# Side-chain changes in a minibinder against an archaeal HTH protein

A histidine on one of the target's helices, touched by four binder residues at once, was the most distinctive feature of this site. The target was the HVO-0163 N-terminal HTH domain-containing protein from Nitrososphaerota, and the binder was a helical miniprotein of 75 residues. Every structure and every statement about binding here came from computation, and none from measurement.

Target sequence: MDRVTQIISVIEKNPGIKFREIMRETGMKNGVLGYYADKLERDGAVKIDRSPGQTRFYPPGIADDDISLIKNLRQETPRQILASLLHHKTLSFSELVLKTQKSPATVSLYLAQIARDNLIESKLVDFKKRYHVKDVEKLQKIIDKYHPGLIERSADHLADTFSSL

Starting binder: SEESEEDEELRRELIEALEERKKEMSPEEREVAEKMIEKVKKGEISIERVRQLKEEVKTAPPKILYLKFIQEANN

Predicted structure:
Amino acid sequence: MDRVTQIISVIEKNPGIKFREIMRETGMKNGVLGYYADKLERDGAVKIDRSPGQTRFYPPGIADDDISLIKNLRQETPRQILASLLHHKTLSFSELVLKTQKSPATVSLYLAQIARDNLIESKLVDFKKRYHVKDVEKLQKIIDKYHPGLIERSADHLADTFSSL
Amino acid sequence: SEESEEDEELRRELIEALEERKKEMSPEEREVAEKMIEKVKKGEISIERVRQLKEEVKTAPPKILYLKFIQEANN
Repeated sequence: MDRVTQIISVIEKNPGIKFREIMRETGMKNGVLGYYADKLERDGAVKIDRSPGQTRFYPPGIADDDISLIKNLRQETPRQILASLLHHKTLSFSELVLKTQKSPATVSLYLAQIARDNLIESKLVDFKKRYHVKDVEKLQKIIDKYHPGLIERSADHLADTFSSL
Repeated sequence: SEESEEDEELRRELIEALEERKKEMSPEEREVAEKMIEKVKKGEISIERVRQLKEEVKTAPPKILYLKFIQEANN
């Protein structure tokens, strides 16, 4: 398989994949991948989101609105929050802490991130704040289309092939 | 070693539920379920978590179980 086809295939299967993940999946070194990535972007064959500290690669034609969902789904804690809200429809903060098994501080941090990305809303139910996914249909479609490619691989050592985000 | 018979039964019930759910799972989803079963057998999951997971395994679609638990399974 040639290098262009290899890169496109990896990105199509793993939307939001990072530069180092592509290197790992393809065996390409930094300079080689950089050259082909720049060429492919110019040719309109991939889309690159260059958010500070989080350059991510997408298939061409992916909607900008879907990029925020994919970015969050590729991070462990936002993924767990969004999947829990999709499963249970609405949850309070304390229920999210329980279901994610993360500290309250971690849940608070990522709830704020997800809210800033306009992916969730809250409302008062019986004097208790509860959260829900803003566009349930879109989230479900993204999961159906790209799972299991939504799992970020961040292996950075010789012996460990899979680790948390 | 201080777990009650009730707690051991809850662990067994979770394992049985996961084994049953594996039948409708893709290879990737099944791998996560197998890793969670291993952790429950090794006592790496607290009984409070076992109780919660039993409810999750009963109701979550396979893709949701995968996304929610892949990192816990790999830890």

The binder's fourth helix lay across a target surface formed by Glu76 to His87 and Ile143 to Ile151. Its third helix reached that central histidine, target His87, along with His88, Leu98, Lys99 and Gln101. Its second helix touched target His147 and Pro148.

1. Mutant Glu29Met with Thr59Gln behaved in prediction as a severely compromised binder relative to the start. Glu29, in the second helix, had hydrogen-bonded to target His147, and Thr59, in the third, to target His87. Methionine could hardly replace the first bond, and glutamine may have been too long for the second, but the mutant could not be placed reliably and neither change was tested alone.

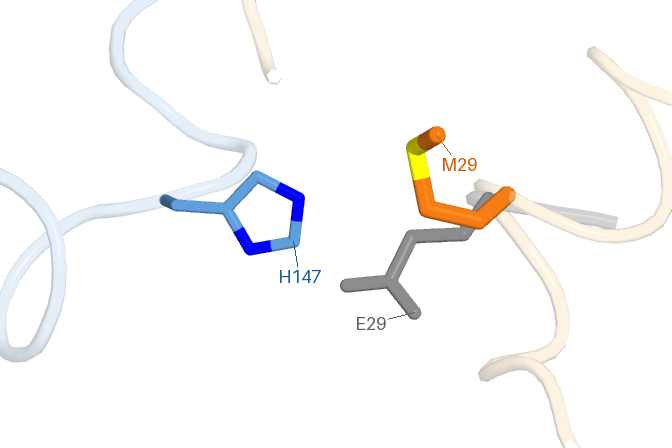
Glu29Met is overlaid on the earlier pose beside target His147, with the old side chain gray, the new one orange and the target blue. Here and below, any dashes link polar atoms that lie close in one sampled model; the description keeps to bonds found in a majority of the models.

2. The Lys68Met mutant gained predicted affinity and became the best design so far. This fourth-helix position kept its backbone hydrogen bond to target Gln80 and its contact with Ala83, while losing Ser84. An uncharged chain probably suited the alanine's methyl group better. Binder Arg49 and Gln52 also picked up hydrogen bonds to the backbone of target Lys99, as some other third-helix contacts lapsed.

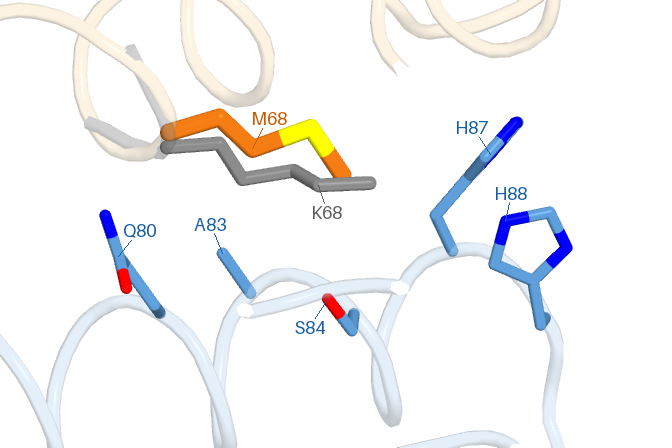
Lys68Met is shown with target Gln80, Ala83, Ser84 and His87.

3. For Glu28Lys, Arg49Tyr, Ala60Asp and Met68Arg together, the predicted consequence was much worse binding. The original residues had rested against target Pro148, Gln101, His87 and Ala83, respectively. The changes reversed one charge, removed another and put two where nonpolar groups had been. With no dependable model of the complex, the cause remained open.

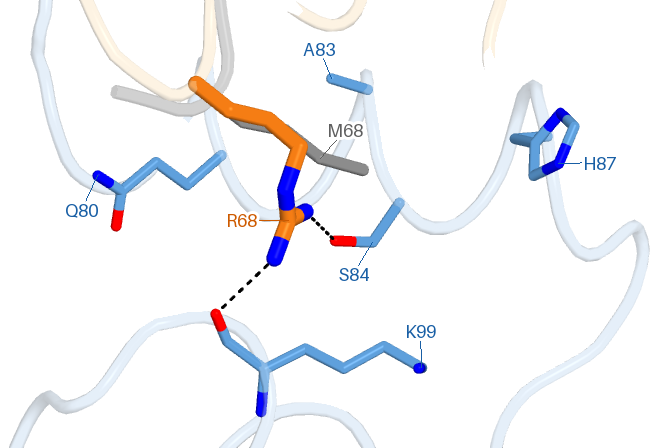
Met68Arg is shown with target Gln80, Ala83, Ser84 and His87.

4. Through Gln52Trp, Thr59Ser, Leu67Glu and Met68Val, the binder's predicted affinity fell sharply, and no convincing complex emerged. Leu67 had lain against target Arg79 and Ile143, a plausibly awkward place for a carboxylate. However, the other changes also put contacts with target Lys99, His87 and Ala83 at risk.

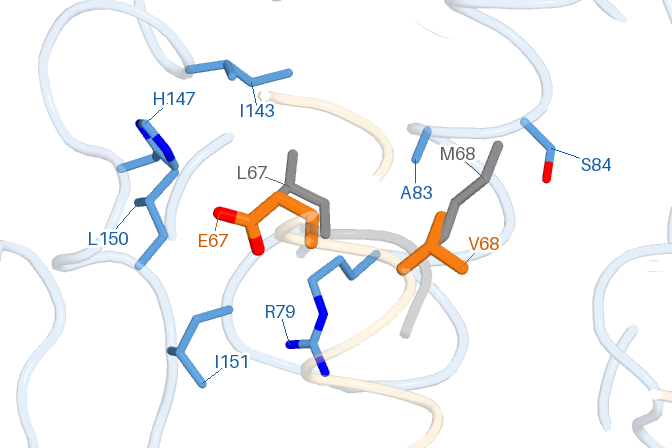
Leu67Glu and Met68Val are overlaid on the earlier pose near target Arg79, Ala83 and Ile143.

5. Mutant Leu67Glu, on its own, was modelled as a badly compromised binder, with no trustworthy position on the target. Nearby target Arg79 might have offered a salt bridge, but the leucine had also covered Ile143. The likely problem was stripping water from a charged group in a largely hydrophobic spot.

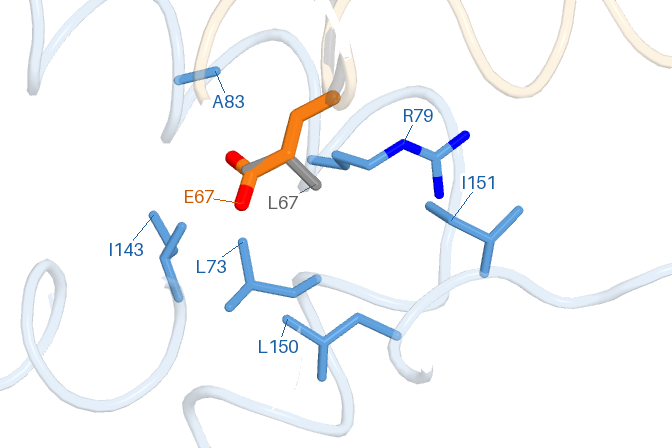
Leu67Glu is overlaid on the earlier pose among target Leu73, Arg79, Ile143 and Leu150.

6. The Ser4Thr and Lys63Ser mutant lost predicted affinity. Position 4, in the first helix, made no lasting contact either way. Lys63, in the fourth, had stretched along target Ile143, Asp144 and His147 and formed a salt bridge with Asp144, whereas serine reached only His147. That shortening was the likelier cause, although it was not isolated.

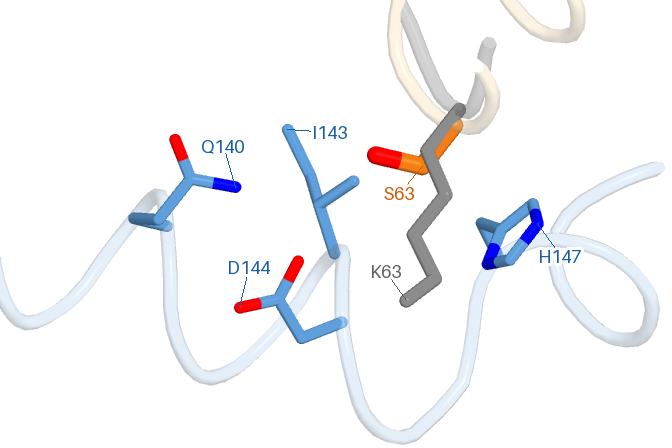
Lys63Ser is shown with target Ile143, Asp144 and His147.

7. The computed consequence of Glu29Ser, Ala60Ser, Leu67Glu and Asn74Glu was far weaker binding, with the arrangement of the complex left uncertain. Glu29 had bonded to target His147 and Ala60 had touched His87, while Asn74 had no regular partner. Leu67Glu had already been damaging alone, and its companions did not rescue it.

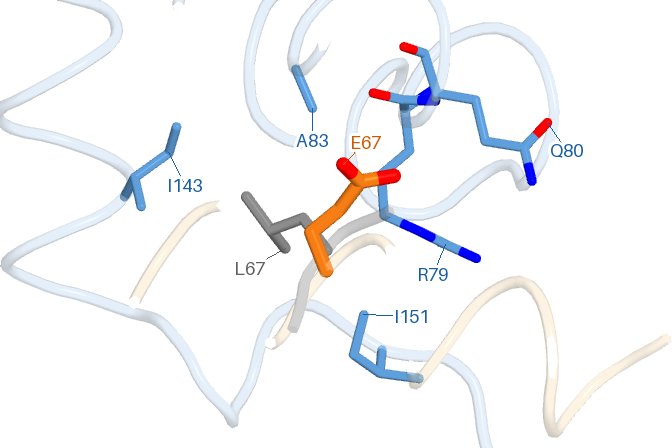
Leu67Glu is overlaid on the earlier pose near target Arg79, Ala83, Ile143 and Ile151.

8. With Gln71Asp, predicted affinity held about steady, and the change was not kept. Late in the fourth helix, glutamine had hydrogen-bonded to target Arg79 and His157. Aspartate formed a salt bridge with Arg79 and a hydrogen bond to Gln80, but sat close to the like charge of target Glu76. Binder residues 67 and 68 also lost their backbone bonds to the target, so gains and losses may have cancelled.

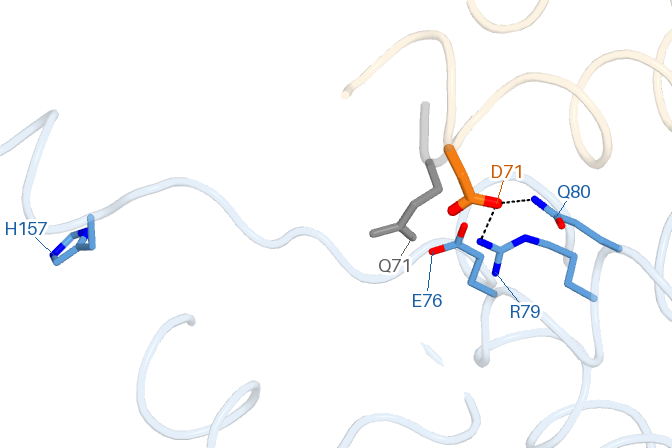
Gln71Asp is shown with target Glu76, Arg79, Gln80 and His157.

9. The mutant combining Arg49Gln, Gln52Ile, Lys63Ser and Gln71Asp behaved in prediction as an improved binder, and all four changes were carried forward. Positions 49 and 52, in the third helix, gave up their bonds to the backbone of target Lys99. Gln49 only grazed target Gln101, while Ile52 settled against Leu98 and Gln101. Ser63 again touched only target His147, and Asp71 again paired with Arg79. Since those last two changes had shown no benefit earlier, the hydrophobic contact at 52 was an attractive but unproven explanation.

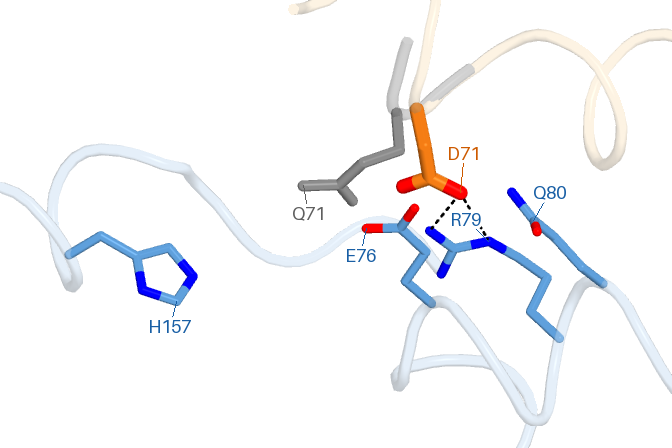
Gln71Asp is shown in this mutant among target Glu76, Arg79, Gln80 and His157.

10. The Ala60Asn mutant lost a great deal of predicted affinity. Both side chains, in the loop before the fourth helix, leaned on target His87, and the only contact lost was between binder Met68 and target Ala83. The loop may have needed a small residue, but the contacts did not explain so large a drop.

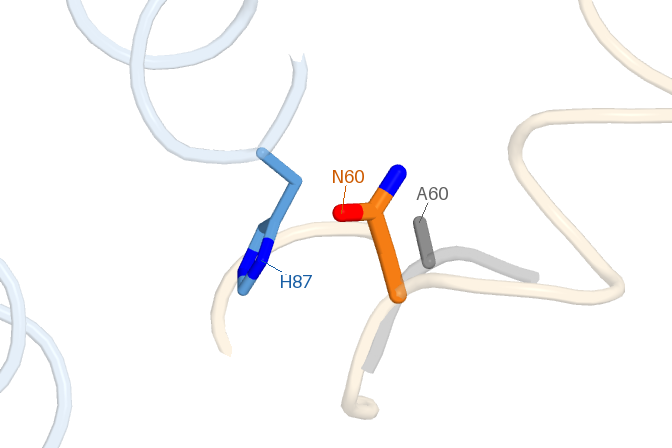
Ala60Asn is shown beside target His87.

11. For Tyr66Leu, the modelled result was much poorer binding. From the fourth helix, the tyrosine had spanned target His147, Pro148 and Ile151, and leucine retained only Ile151. Binder Ile52 and Ile64 also came away from target Leu98 and His87, respectively. A broad, flat ring apparently covered the histidine and proline in a way that a branched chain could not.

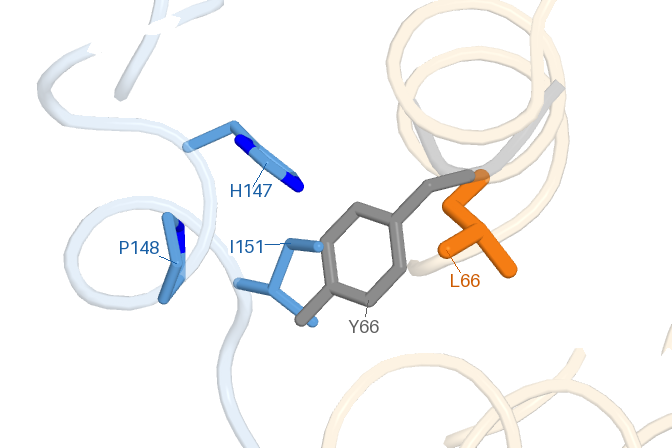
Tyr66Leu is shown with target His147, Pro148 and Ile151.

12. When the binder was modified through Gln49Arg, Ala60Tyr, Leu67Met and Ile70Val, its predicted affinity fell steeply. Yet Arg49 regained its bond to the backbone of target Lys99, Tyr60 added target His88, and Val70 stayed on target Ile151. Met67 exchanged target His147 for Leu73 and Leu150. Binder Ile64 did lose target His87, perhaps through crowding by the tyrosine, but the contacts gave no clear reason for the fall.

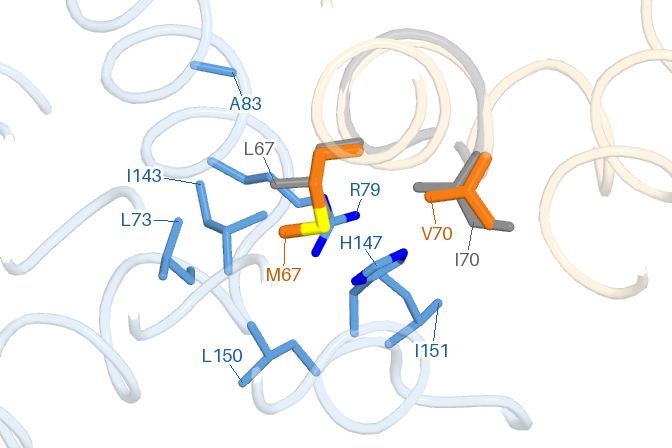
Leu67Met and Ile70Val are shown with target Leu73, Arg79, Ile143, Leu150 and Ile151.

13. The mutant carrying Glu56Ser, Ala60Tyr, Met68Tyr and Asn74Phe was predicted to be a greatly compromised binder and could not be positioned with any certainty. Glu56 had engaged target His88 and Lys99, Ala60 and Met68 had both touched His87, and Asn74 had just brushed Ile151. Removing the acid or putting two large rings around one histidine could each have contributed.

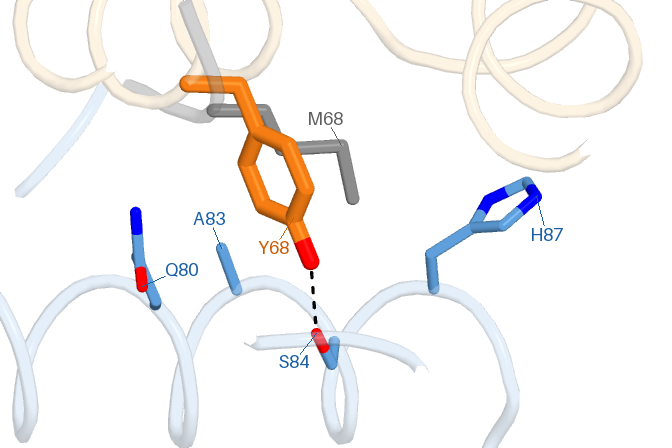
Met68Tyr is shown with target Gln80, Ala83, Ser84 and His87.

14. The Glu56Asp mutant roughly kept its predicted affinity, and glutamate stayed in the best design so far. The shorter acid in the third helix lost some packing against target His88, but preserved the hydrogen bond to it and the salt bridge to Lys99. Binder Ser63 also gained a bond to target Asp144. The carboxylate seemed to matter more than its exact reach.

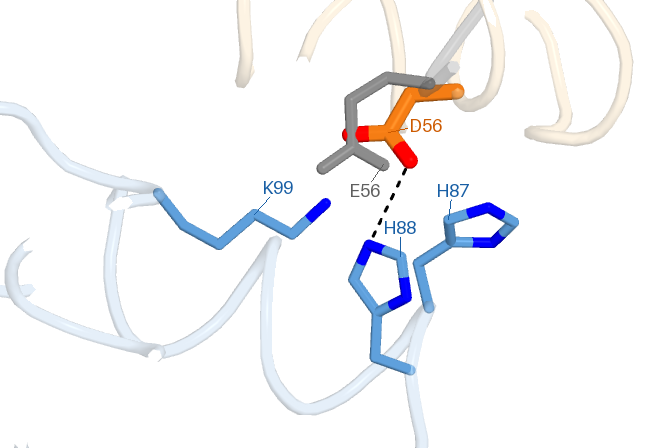
Glu56Asp is shown with target His87, His88 and Lys99.

15. The expected consequence of Glu29Lys with Tyr66Gln was far worse binding, and no credible bound structure was found. Both original residues had met target His147, one through a hydrogen bond and the other with its ring. Reversing the charge and removing the ring probably undermined the same patch twice, though their shares could not be separated.

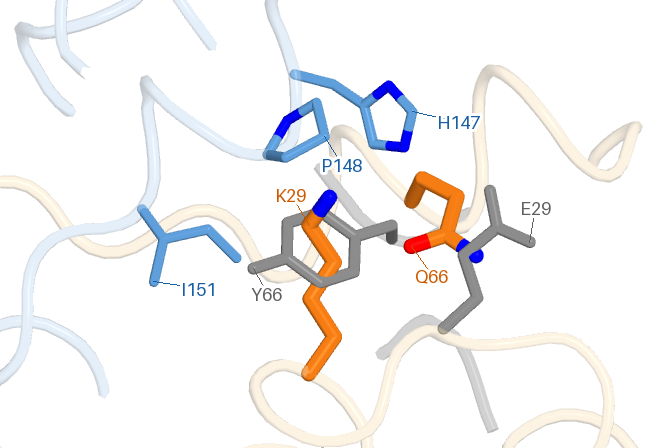
Tyr66Gln and Glu29Lys are overlaid on the earlier pose by target His147, Pro148 and Ile151.

16. Through Ala17Lys and Ile64Leu, computed affinity dropped a long way. Position 17, in the first helix, had no stable target contact before or after. Leu64, in the fourth, kept isoleucine's contacts with target Leu86 and His87 and added Ala83. The contacts therefore did not account for the loss, which might have reflected leucine's different branching or an effect of lysine on the binder's fold.

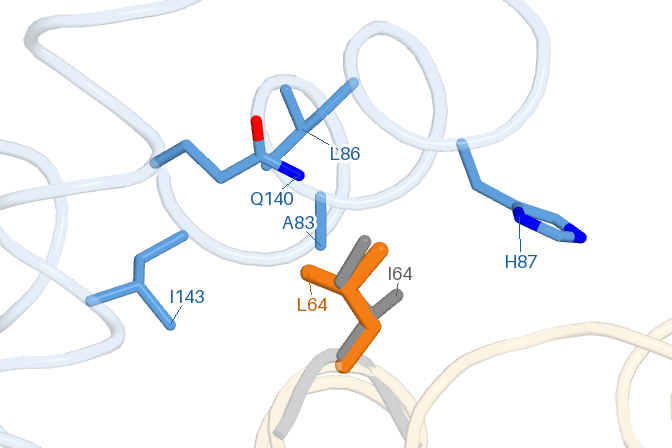
Ile64Leu is shown with target Ala83, Leu86, His87 and Ile143.

17. Mutant Val40Thr with Ile70Val behaved as an improved binder in the prediction and became the best design so far. Position 40, in the second helix, made no persistent contact with the target in either form. Val70, in the fourth, rested on target Ile151 as isoleucine had. Nothing in the contacts explained the gain, and neither change could take sole credit.

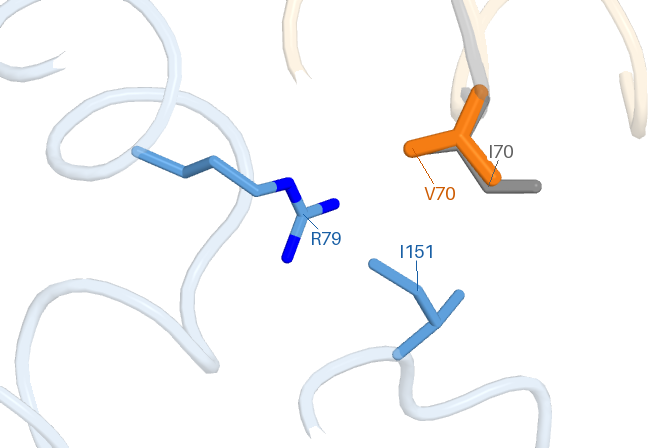
Ile70Val is shown with target Arg79 and Ile151.

18. The Ile52Arg, Ser63Ala, Tyr66Phe and Asp71Met mutant lost much of its predicted affinity, and the binder shifted on the target. Ala63 and Phe66 kept their predecessors' contacts. Arg52 bonded to the backbone of target Lys99 but left Leu98 and Gln101, while Met71 gave up target Glu76, Arg79 and Gln80 for a glancing contact with Thr161. Suspicion thus fell on positions 52 and 71, without clearing the other two.

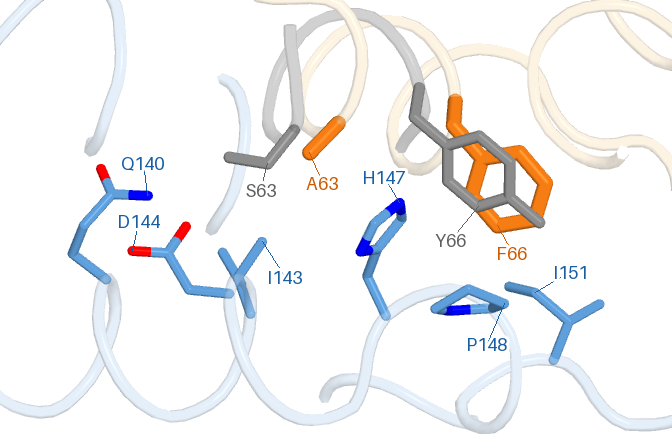
Tyr66Phe and Ser63Ala are shown with target Asp144, His147, Pro148 and Ile151.

19. For Ile52Leu, Glu56Leu, Ala60Leu and Met68His, the prediction was that binding worsened greatly, leaving no reliable complex to inspect. Leucine could not reproduce the polar bonds of Glu56 to target His88 and Lys99. The other changes reshaped the side chain on target Leu98 and two on His87, so several causes were possible.

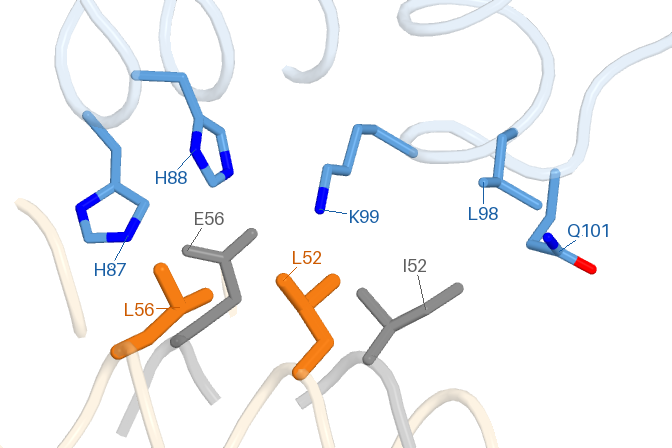
Ile52Leu and Glu56Leu are shown with target His88, Leu98, Lys99 and Gln101.

The best design overall was mutant 17, which was predicted to bind far better than the start. It carried Val40Thr, Arg49Gln, Gln52Ile, Lys63Ser, Lys68Met, Ile70Val and Gln71Asp.

Final binder: SEESEEDEELRRELIEALEERKKEMSPEEREVAEKMIEKTKKGEISIEQVRILKEEVKTAPPSILYLMFVDEANN

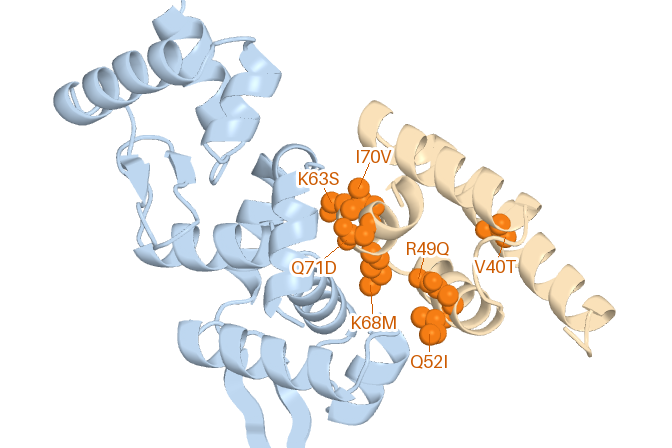
The final complex is shown with the target pale blue, the binder pale orange and the side chains that differ from the start as orange spheres.

The predictions favored a largely hydrophobic face on the binder's fourth helix: isoleucine at 64 on target Leu86 and His87, an aromatic ring at 66 across His147, Pro148 and Ile151, leucine at 67 against Arg79 and Ile143, methionine at 68 over Ala83, and a branched residue such as valine at 70 on Ile151. Single changes supported the choices at 66, 67 and 68, as well as alanine at loop position 60 beside target His87.

Around that face, the favored designs had an acid of either length at 56 for target His88 and Lys99, and isoleucine at 52 against Leu98. They retained the hydrogen bonds from binder Glu29 and Thr59 to target His147 and His87. Position 71 accepted glutamine or aspartate near target Arg79, while serine at 63 appeared in both better and worse combinations. The predictions most clearly disfavored an acid at 67, leucine in place of the ring at 66, and asparagine at 60, where every mutant with a residue larger than alanine fared much worse.